# Mutating a nanobody against a Flavobacterium DUF5640 protein

The target is a DUF5640 domain-containing protein from Flavobacterium.

Target sequence: MKIKIALTLISIVFLLSFQQKENNSIKGIWTDKTTENATFEIRDKTIYYIDAFATYKYTFKNNIIKIYYSDYTFTGKVSFKNDIMFIKSSDGIIIKYYRFKG

Starting nanobody, with residues numbered sequentially along each chain: QVQLQESGGGLVQAGGSLRLSCAASGYTKTILLMGWYRQAPGKEREFVAAISELGNTNYADSVKGRFTISRDNAKNTVYLQMNSLKPEDTAVYYCAALGPLRSSYAYWGQGTQVTVSS

Structure prediction before any mutation:
């Protein structure tokens, strides 16, 4: 009984781990953890800055995000480590973003 | 490195008007949001008004109809026109700016004193 329960629990944990989606999508609500608020929400074609009350168009191709502000286009390289999103700007600055749990 | 410089504070009688300015320097990229906060002695800093680079505005309920925020994007300067001033508006007024990719105001001014006498 002890071995059967342990193997069953291991199988359930393994299956739950396999059901965990690899989230390589940049869409969703993100925080840089500098405040209690989310930093932005990345939608299908737009990024929304919650504290700025402002929405901008973006593109994402080959792990390069471009965000189209009024007089400036930001370009950055997106990478992931586990569930943490990293955006590296062309000047070498890297910012970490975490999924926002509200 | 962004620096914010407030000006225009001072002493004014109740019912009077004052215009604050805040110029941002040292930033070569778009500033997404500029705004004003205030802090009276013994109180927490509170939101007053903000304006996005797209022109969207937001005001605290206590100042709606009396204060007007405006922005000159070419100069990265924000203005706060304060009309019908009350003694309750007495505070240090801080300019704040939010850049791209950040969740919090990354840049704050040193503050300018506004004193409204009865």
């Amino acid at each position: 009984m002890k071995i059967k329960i342990a193997l069953t629990l291991i199988s359930i944990v393994f299956l739950l781990s396999f059901q965990q989606k690899e989230n390589n999508s940049i869409k969703g609500i993100w925080t840089d953890k500098t405040t209690e608020n989310a930093t932005f929400e990345i939608r299908d074609k737009t990024i929304y800055y919650i504290d700025a009350f402002a929405t901008y168009k973006y593109t994402f191709k080959n792990n390069i995000i471009k965000i189209y502000y009024s007089d400036y286009t930001f370009t950055g390289k997106v990478s992931f480590k586990n569930d943490i999103m990293f955006i590296k700007s062309s000047d070498g600055i890297i910012i970490k973003y975490y999924r926002f749990k509200g | 490195q962004v620096q914010l410089q407030e000006s225009g504070g001072g002493l004014v009688q109740a019912g009077g008007s004052l215009r604050l300015s805040c110029a941002a320097s040292g930033y070569t990229k778009t500033i997404l949001l500029m705004g004003w906060y205030r802090q009276a002695p013994g109180k927490e800093r509170e939101f007053v008004a903000a304006i996005s680079e797209l022109g969207n505005t937001n005001y605290a309920d206590s100042v709606k109809g009396r204060f007007t925020i405006s922005r000159d994007n070419a100069k990265n300067t924000v203005y706060l026109q304060m009309n019908s001033l009350k003694p309750e508006d007495t505070a240090v007024y801080y300019c704040a700016a939010l850049g791209p990719l950040r969740s919090s105001y990354a840049y704050w001014g040193q503050g300018t004193q506004v004193t409204v006498s009865s």

Every structure and outcome here comes from computational prediction, with nothing measured in an assay.

1. What happens with Ser103Asp + Ser104His in the binder's CDR3 loop? Ser103 hydrogen-bonds to target Asp32 and Thr34 and rests against Thr39, while binder Ser104 also bonds to Thr34. Result: The pair is predicted to diminish binding, and the starting design remains the baseline. The variant cannot be placed reliably on the target. Repulsion between the new aspartate and target Asp32 is plausible, but the histidine may also contribute.

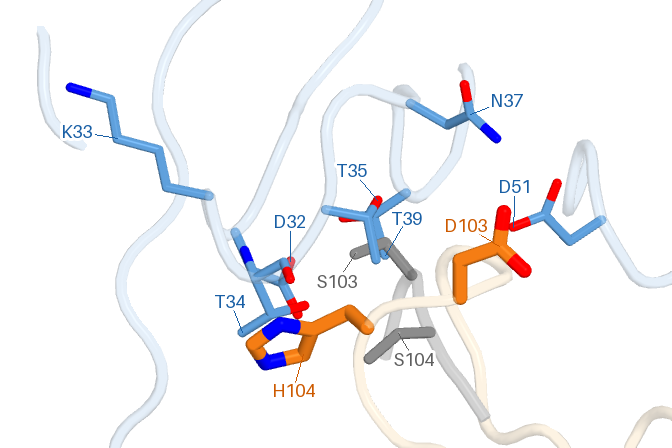
Ser103Asp + Ser104His overlaid on the earlier pose near target Asp32, Thr34 and Thr39, with old side chains gray, new ones orange and target residues blue. Throughout, dashed lines are the polar contacts of just the one model drawn; the text goes by what most predictions agree on, which may be fewer bonds.

2. Binder Pro100, also in CDR3, lies against target Tyr69. What does Pro100Ile do? Result: It is expected to enhance affinity and joins the baseline. Isoleucine keeps the contact with target Tyr69 and adds Tyr72 and Phe74. Its branched hydrocarbon probably covers this aromatic patch more fully than the compact proline ring.

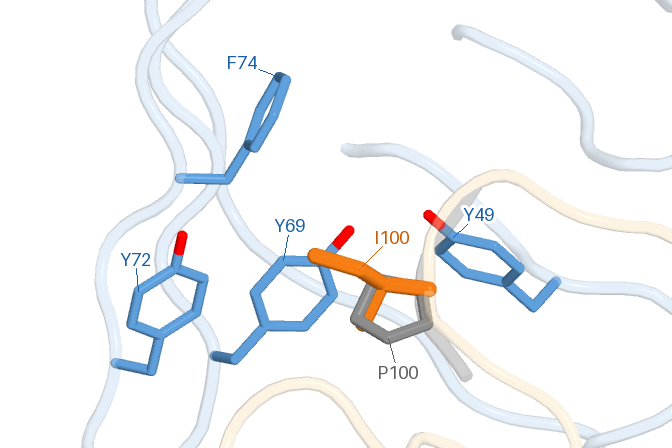
Pro100Ile beside target Tyr69, Tyr72 and Phe74.

3. How does Glu53Asn fare in CDR2? The glutamate leans on target Tyr56 and hydrogen-bonds to it, as well as to the side chain and backbone of Ser70. Result: Predicted binding diminishes sharply, so the baseline stands. No dependable bound arrangement emerges. A shorter, neutral amide may be a poor substitute for a carboxylate that accepts hydrogen bonds from several donors.

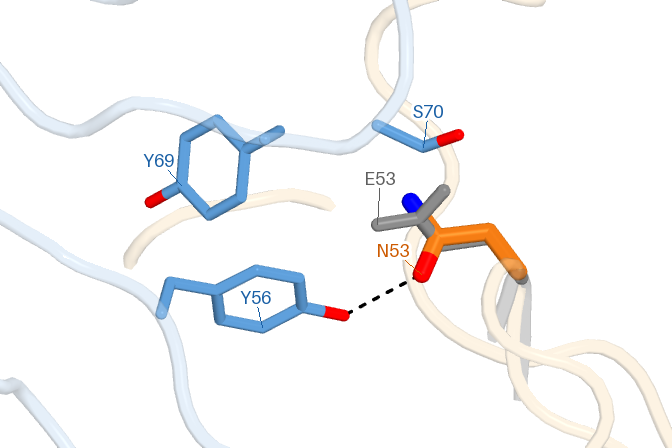
Glu53Asn with target Tyr56, Tyr69 and Ser70.

4. Binder Leu98, in CDR3, makes no consistent contact with the target. What follows from Leu98Arg? Result: The mutation is predicted to boost binding and is carried forward. Arginine forms a salt bridge with target Asp51, bonds to the backbone of Thr39 and lies against Tyr49. Nearby, the hydrogen bond to target Tyr49 passes from the backbone of binder Leu101 to that of Ile100. Length and positive charge probably let arginine engage polar groups that leucine cannot.

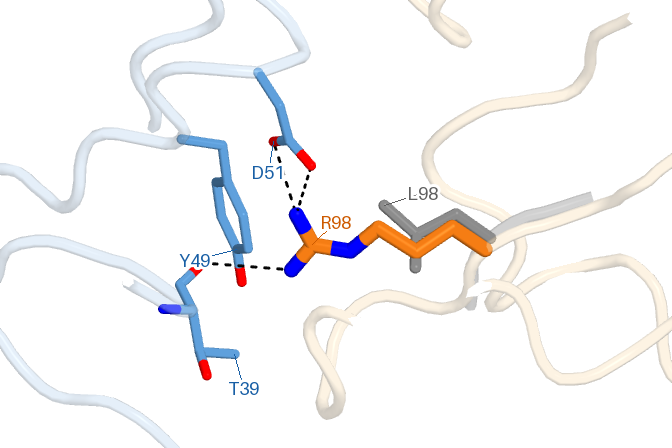
Leu98Arg among target Thr39, Tyr49 and Asp51.

5. What about Tyr27Trp + Leu101His? Tyr27 in CDR1 only grazes target Tyr72. Leu101 in CDR3 nestles against target Phe74 and Ile95, and its backbone bonds to Tyr97. Result: Expected affinity is greatly reduced, and neither mutation is kept. The variant's position on the target is uncertain. Polar histidine may suit the leucine's hydrophobic surroundings badly, though the tryptophan's effect cannot be separated out.

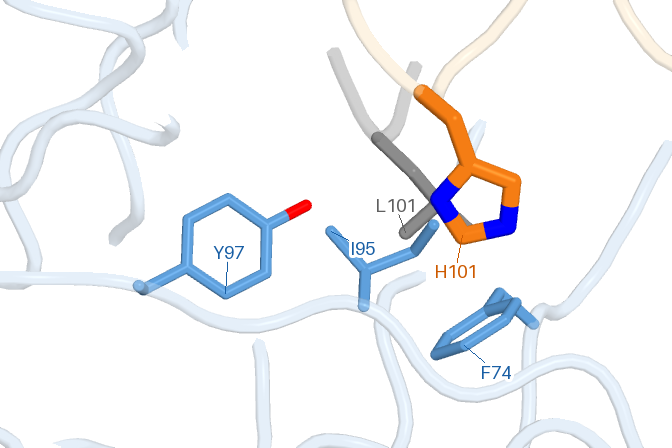
Leu101His beside target Phe74, Ile95 and Tyr97.

6. Thr30 in CDR1 touches target Tyr72, and Ser52 in CDR2 touches target Ala52. Where does Thr30Ile + Ser52Asn lead? Result: The combination is predicted to diminish binding markedly and is set aside. Asparagine gains a hydrogen bond to the backbone of target Ala52, but isoleucine finds no stable partner. Binder Leu33 and Leu54 each lose a contact, and binder Asn56 loses its bond to the backbone of target Phe53. These scattered losses may outweigh the local gain.

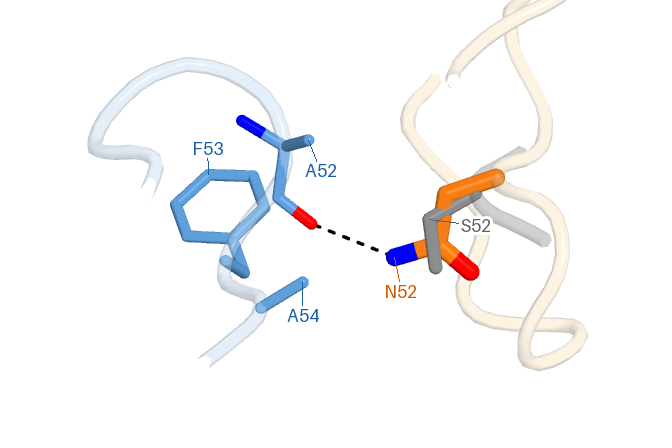
Ser52Asn alongside target Ala52, Phe53 and Ala54.

7. What if the pairing is Thr30Ile + Glu53Asp? The threonine rests on target Tyr72, and the glutamate bonds to target Tyr56 and Ser70. Result: A large reduction in affinity is expected, leaving the baseline unchanged. Isoleucine still meets target Tyr72. Aspartate keeps the bonds to target Tyr56 and the Ser70 backbone but loses the one to that serine's side chain. So small a change in contacts does not readily explain the size of the loss.

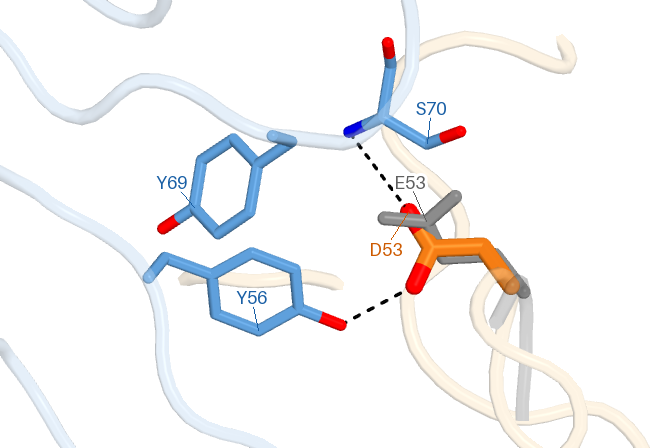
Glu53Asp near target Tyr56, Tyr69 and Ser70.

8. Leu32 in the binder's CDR1 sits against target Tyr49, Ala52 and Tyr56. How does a swap between isomers, Leu32Ile, turn out? Result: It is predicted to diminish binding, so leucine stays. Isoleucine retains target Tyr49 and picks up Tyr69 but gives up Ala52 and Tyr56. Both side chains are hydrophobic, which suggests that the position of the branch matters here.

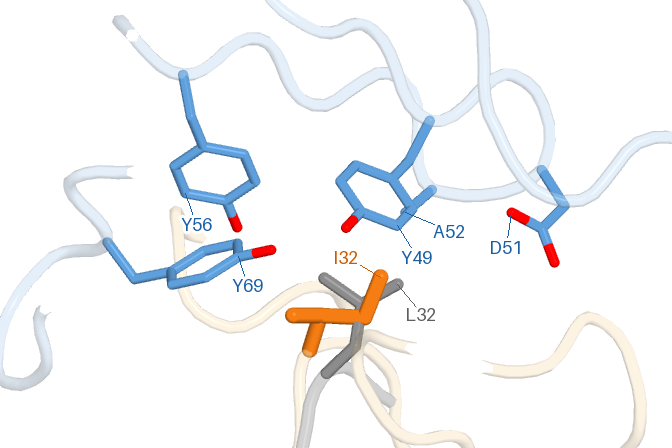
Leu32Ile among target Tyr49, Ala52, Tyr56 and Tyr69.

9. What comes of Glu53Asp + Ile100Pro? The glutamate bonds to target Tyr56 and Ser70, while the isoleucine contacts target Tyr69 and Phe74 and bonds through its backbone to Tyr49. Result: Together they are expected to reduce affinity, and the baseline holds. Aspartate preserves the hydrogen bonds. Proline touches target Tyr49 and Tyr69 but misses Phe74, and binder Thr30, Leu32 and Leu54 each shed a contact. Poorer aromatic packing would agree with trial 2, although either mutation could contribute.

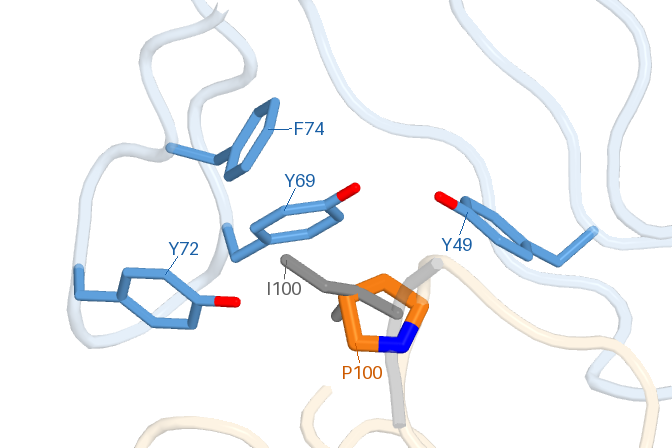
Ile100Pro with target Tyr49, Tyr69, Tyr72 and Phe74.

10. What does Glu53Asp do alone, at the position that bonds to target Tyr56 and Ser70? Result: Predicted binding diminishes, and glutamate remains in the baseline. Aspartate makes the same contacts, so they offer no explanation. The loss is milder than in trial 7, which uses the same baseline, suggesting that Thr30Ile adds a cost there.

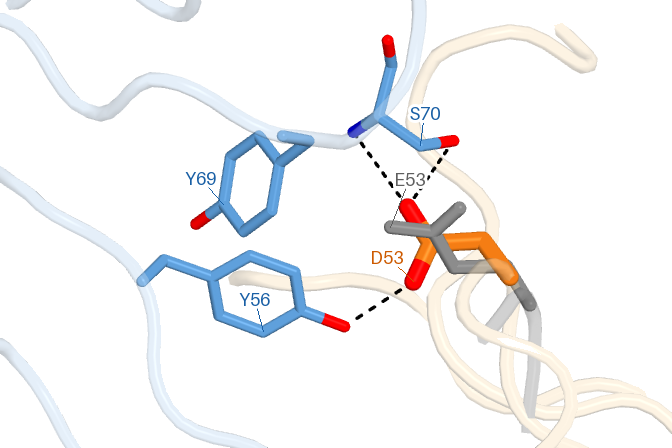
Glu53Asp beside target Tyr56 and Ser70.

11. In CDR1, Tyr27 brushes target Tyr72 and binder Lys29 lies against the same residue. How does Tyr27Trp + Lys29Tyr compare? Result: The pair is expected to reduce affinity and is dropped. The new tyrosine keeps target Tyr72 and adds hydrogen bonds to Ser89 and Asp91, while tryptophan makes no lasting contact. Binder Thr30 loses target Tyr72, and binder Ser103 loses target Thr35. The added bonds apparently fail to repay the disturbance.

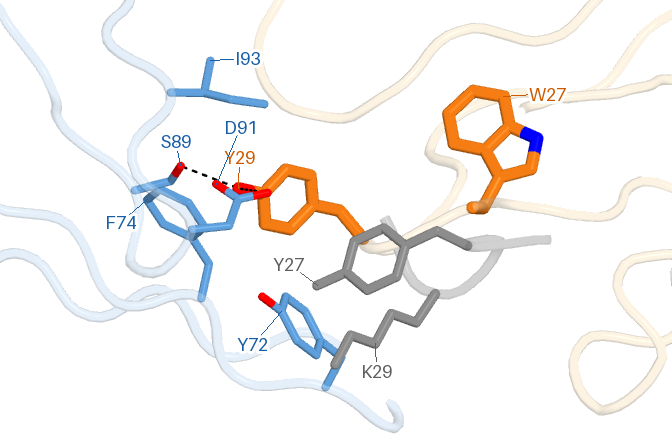
Tyr27Trp + Lys29Tyr near target Tyr72, Ser89 and Asp91.

12. Neither Met34 in CDR1 nor Gly99 in CDR3 consistently touches the target. What is the effect of Met34Val + Gly99Leu? Result: A boost in binding is predicted, and both enter the baseline. The new residues have no regular target partners either. Binder Leu101 regains its backbone bond to target Tyr49 and binder Ser103 bonds to target Thr39, while binder Arg98 loses its salt bridge to target Asp51. The benefit may be indirect, through the shape of CDR3, and cannot be assigned to either mutation.

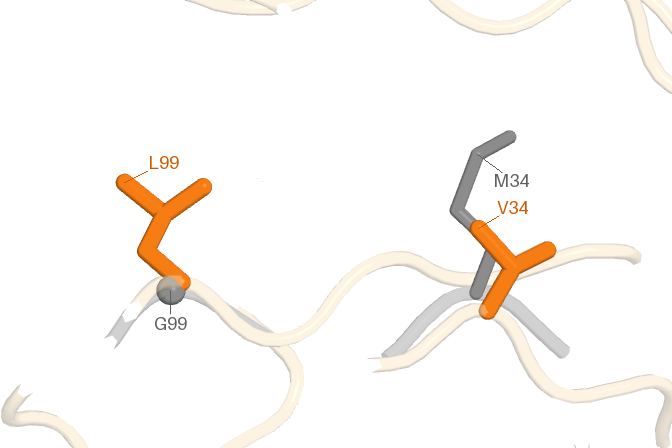
Met34Val + Gly99Leu, with no target residue close enough to draw.

13. Binder Arg102, in CDR3, rests on target Ile95. What does Arg102Phe bring? Result: Expected affinity is reduced, so arginine is retained. Phenylalanine touches the same residue. The salt bridge from binder Arg98 to target Asp51 returns, and the bond to target Tyr49 shifts back to binder Ile100. These contacts do not account for the loss, but they suggest that the salt bridge alone does not decide the outcome.

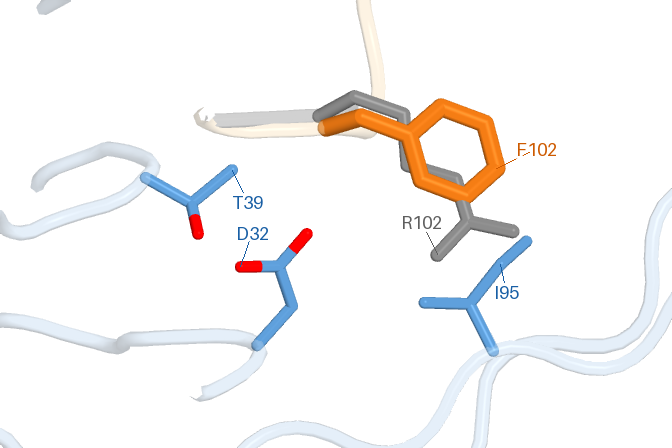
Arg102Phe with target Asp32, Thr39 and Ile95.

14. How does Glu53Ser play out, putting a hydroxyl where the carboxylate bonds to target Tyr56 and Ser70? Result: It is predicted to diminish binding severely and is not adopted. Serine keeps a hydrogen bond to target Tyr56 but loses the packing against it and all contact with Ser70. This small, neutral side chain probably cannot bridge both partners.

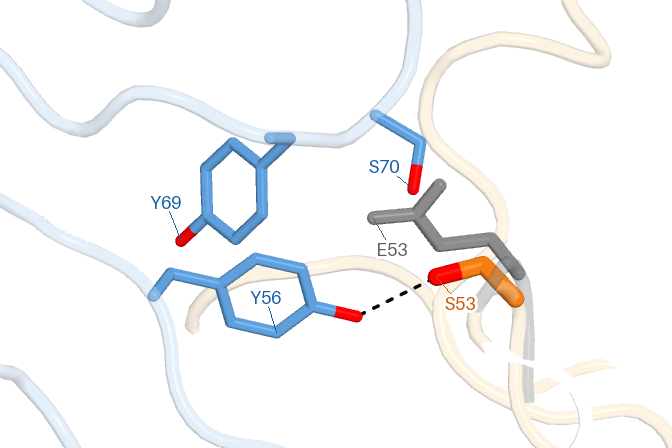
Glu53Ser near target Tyr56, Tyr69 and Ser70.

15. Binder Thr30 contacts target Tyr72, and Leu54 in CDR2 covers target Ala54 and Tyr56. What happens with Thr30Gly + Leu54Ile? Result: The mutations are expected to reduce affinity substantially, and the baseline stays. Isoleucine keeps the leucine's partners, whereas glycine only skims target Tyr72. Lost packing or a more flexible CDR1 may be responsible, though a cost from the isoleucine is not excluded.

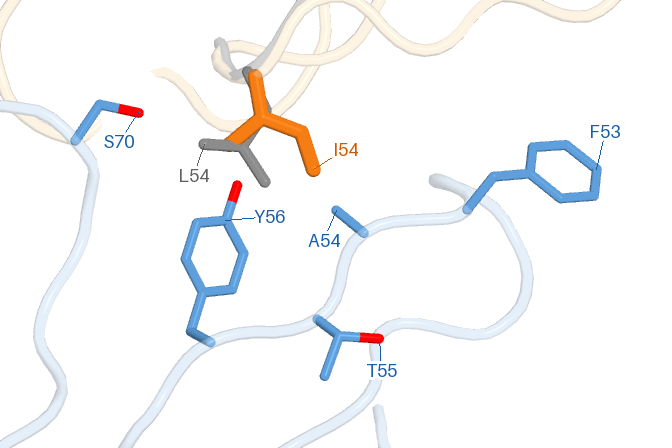
Leu54Ile beside target Ala54, Tyr56 and Ser70.

16. What of Glu53Tyr, which offers a ring in place of the glutamate bonded to target Tyr56 and Ser70? Result: Predicted binding diminishes steeply, and the mutation is discarded. The variant has no trustworthy placement on the target. Tyrosine lacks the negative charge and may also be too bulky for this polar site.

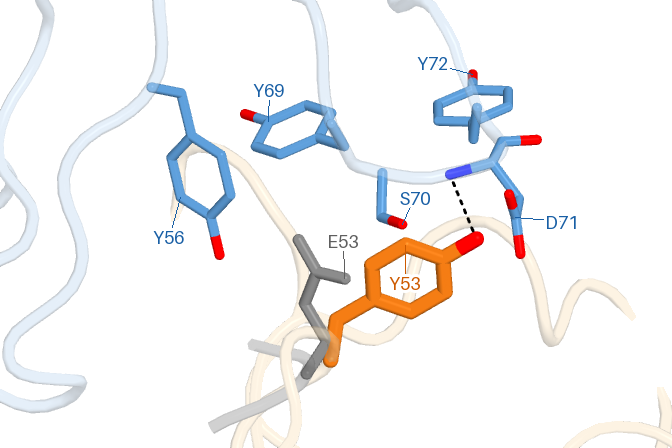
Glu53Tyr among target Tyr56, Tyr69, Ser70 and Tyr72.

17. Binder Ser52 now only brushes target Ala52, while binder Glu53 still bonds to target Tyr56 and Ser70. How does Ser52Asn + Glu53Asp fare? Result: The pair is expected to enhance affinity and becomes part of the baseline. Asparagine hydrogen-bonds to the backbones of target Ala52 and Phe53. Aspartate holds target Tyr56 and Ser70, now using its own backbone too, and binder Leu32 gains target Tyr69. Perhaps the shorter acid lets CDR2 settle where the asparagine can bond well. The baseline has also changed since trials 6 and 10, so cooperation between these neighbours remains an inference.

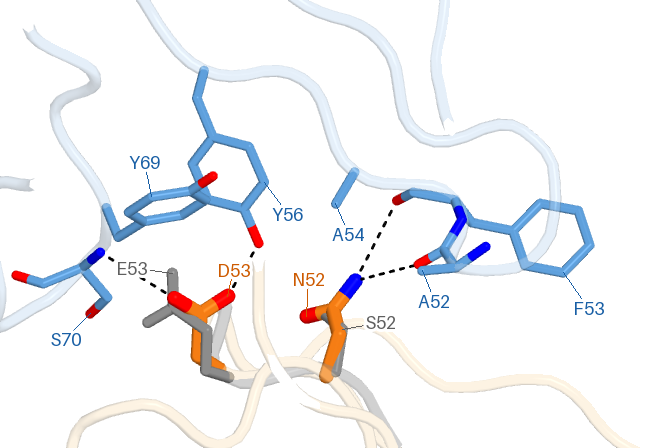
Ser52Asn + Glu53Asp with target Ala52, Phe53, Tyr56 and Ser70.

18. What follows from Leu32Gly + Leu54Gln? Binder Leu32 meets target Tyr49, Ala52, Tyr56 and Tyr69, and binder Leu54 meets target Ala54, Tyr56 and Ser70. Result: Diminished binding is predicted, and both leucines stay. Glycine keeps only a faint contact with target Tyr56, while glutamine lies against that ring and bonds to the backbone of target Thr55. Binder Lys29 and Ile100 also lose aromatic contacts. The new bond probably cannot replace so much hydrophobic packing.

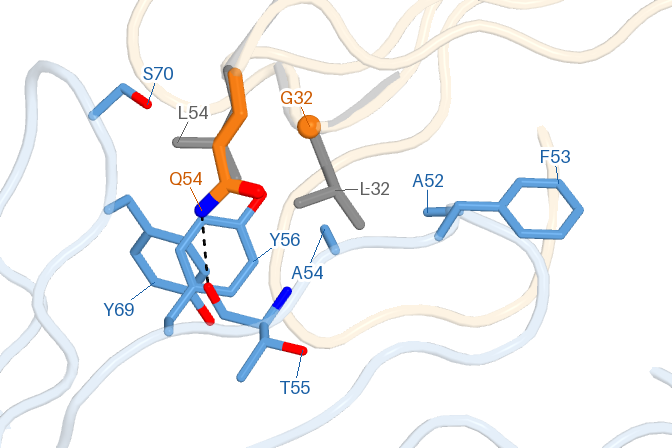
Leu32Gly + Leu54Gln near target Ala52, Thr55, Tyr56 and Tyr69.

19. Binder Thr30 sits on target Tyr72, and binder Ser103 bonds to target Asp32 and Thr39 while touching Thr35. What does Thr30Ile + Ser103Met do? Result: It is expected to reduce affinity greatly, so the baseline is unchanged. Isoleucine keeps target Tyr72, but methionine lies against target Tyr49, Asp51 and Ala52 and makes none of the serine's hydrogen bonds. Losing them is a likely cost, although Thr30Ile also appears in other large predicted losses.

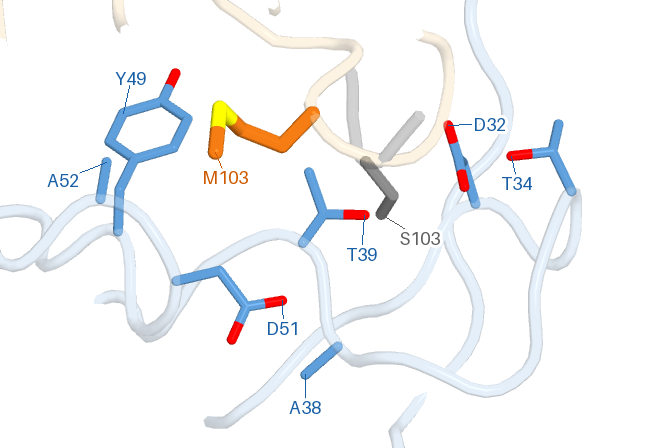
Ser103Met among target Asp32, Thr39, Tyr49, Asp51 and Ala52.

The best design overall comes from trial 17 and carries Met34Val + Ser52Asn + Glu53Asp + Leu98Arg + Gly99Leu + Pro100Ile. Together these mutations are predicted to boost binding greatly over the start, and the interface is modelled with confidence.

Final sequence: QVQLQESGGGLVQAGGSLRLSCAASGYTKTILLVGWYRQAPGKEREFVAAINDLGNTNYADSVKGRFTISRDNAKNTVYLQMNSLKPEDTAVYYCAARLILRSSYAYWGQGTQVTVSS

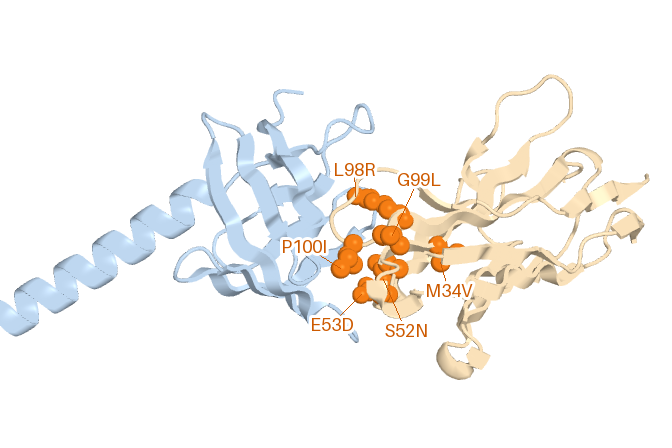
The whole final complex, with the target pale blue, the binder pale orange and side chains that differ from the start as orange spheres.

What, then, does this target want from a binder? The predictions favor aliphatic side chains on its aromatic surface: binder Leu32 against target Tyr49, Tyr56 and Tyr69, binder Ile100 against target Tyr69, Tyr72 and Phe74, and binder Leu101 against target Phe74 and Ile95. Binder Leu54 extends this packing over target Ala54 and Tyr56.

Around that core, they favor well-placed polar groups. Binder position 53 needs an acid facing target Tyr56 and Ser70, with glutamate preferred beside binder Ser52 and the pairing of Asn52 with Asp53 better still. Binder Arg98 reaches the backbone of target Thr39, and the small hydroxyl of binder Ser103 suits target Asp32 and Thr39. Binder Val34 and Leu99 help as a pair, apparently indirectly.

The predictions argue against asparagine, serine or tyrosine at binder position 53, isoleucine at 32 and phenylalanine at 102. They also favor keeping binder Tyr27, Lys29, Thr30, Leu54, Leu101, Ser103 and Ser104, although the evidence for those comes only from paired mutations.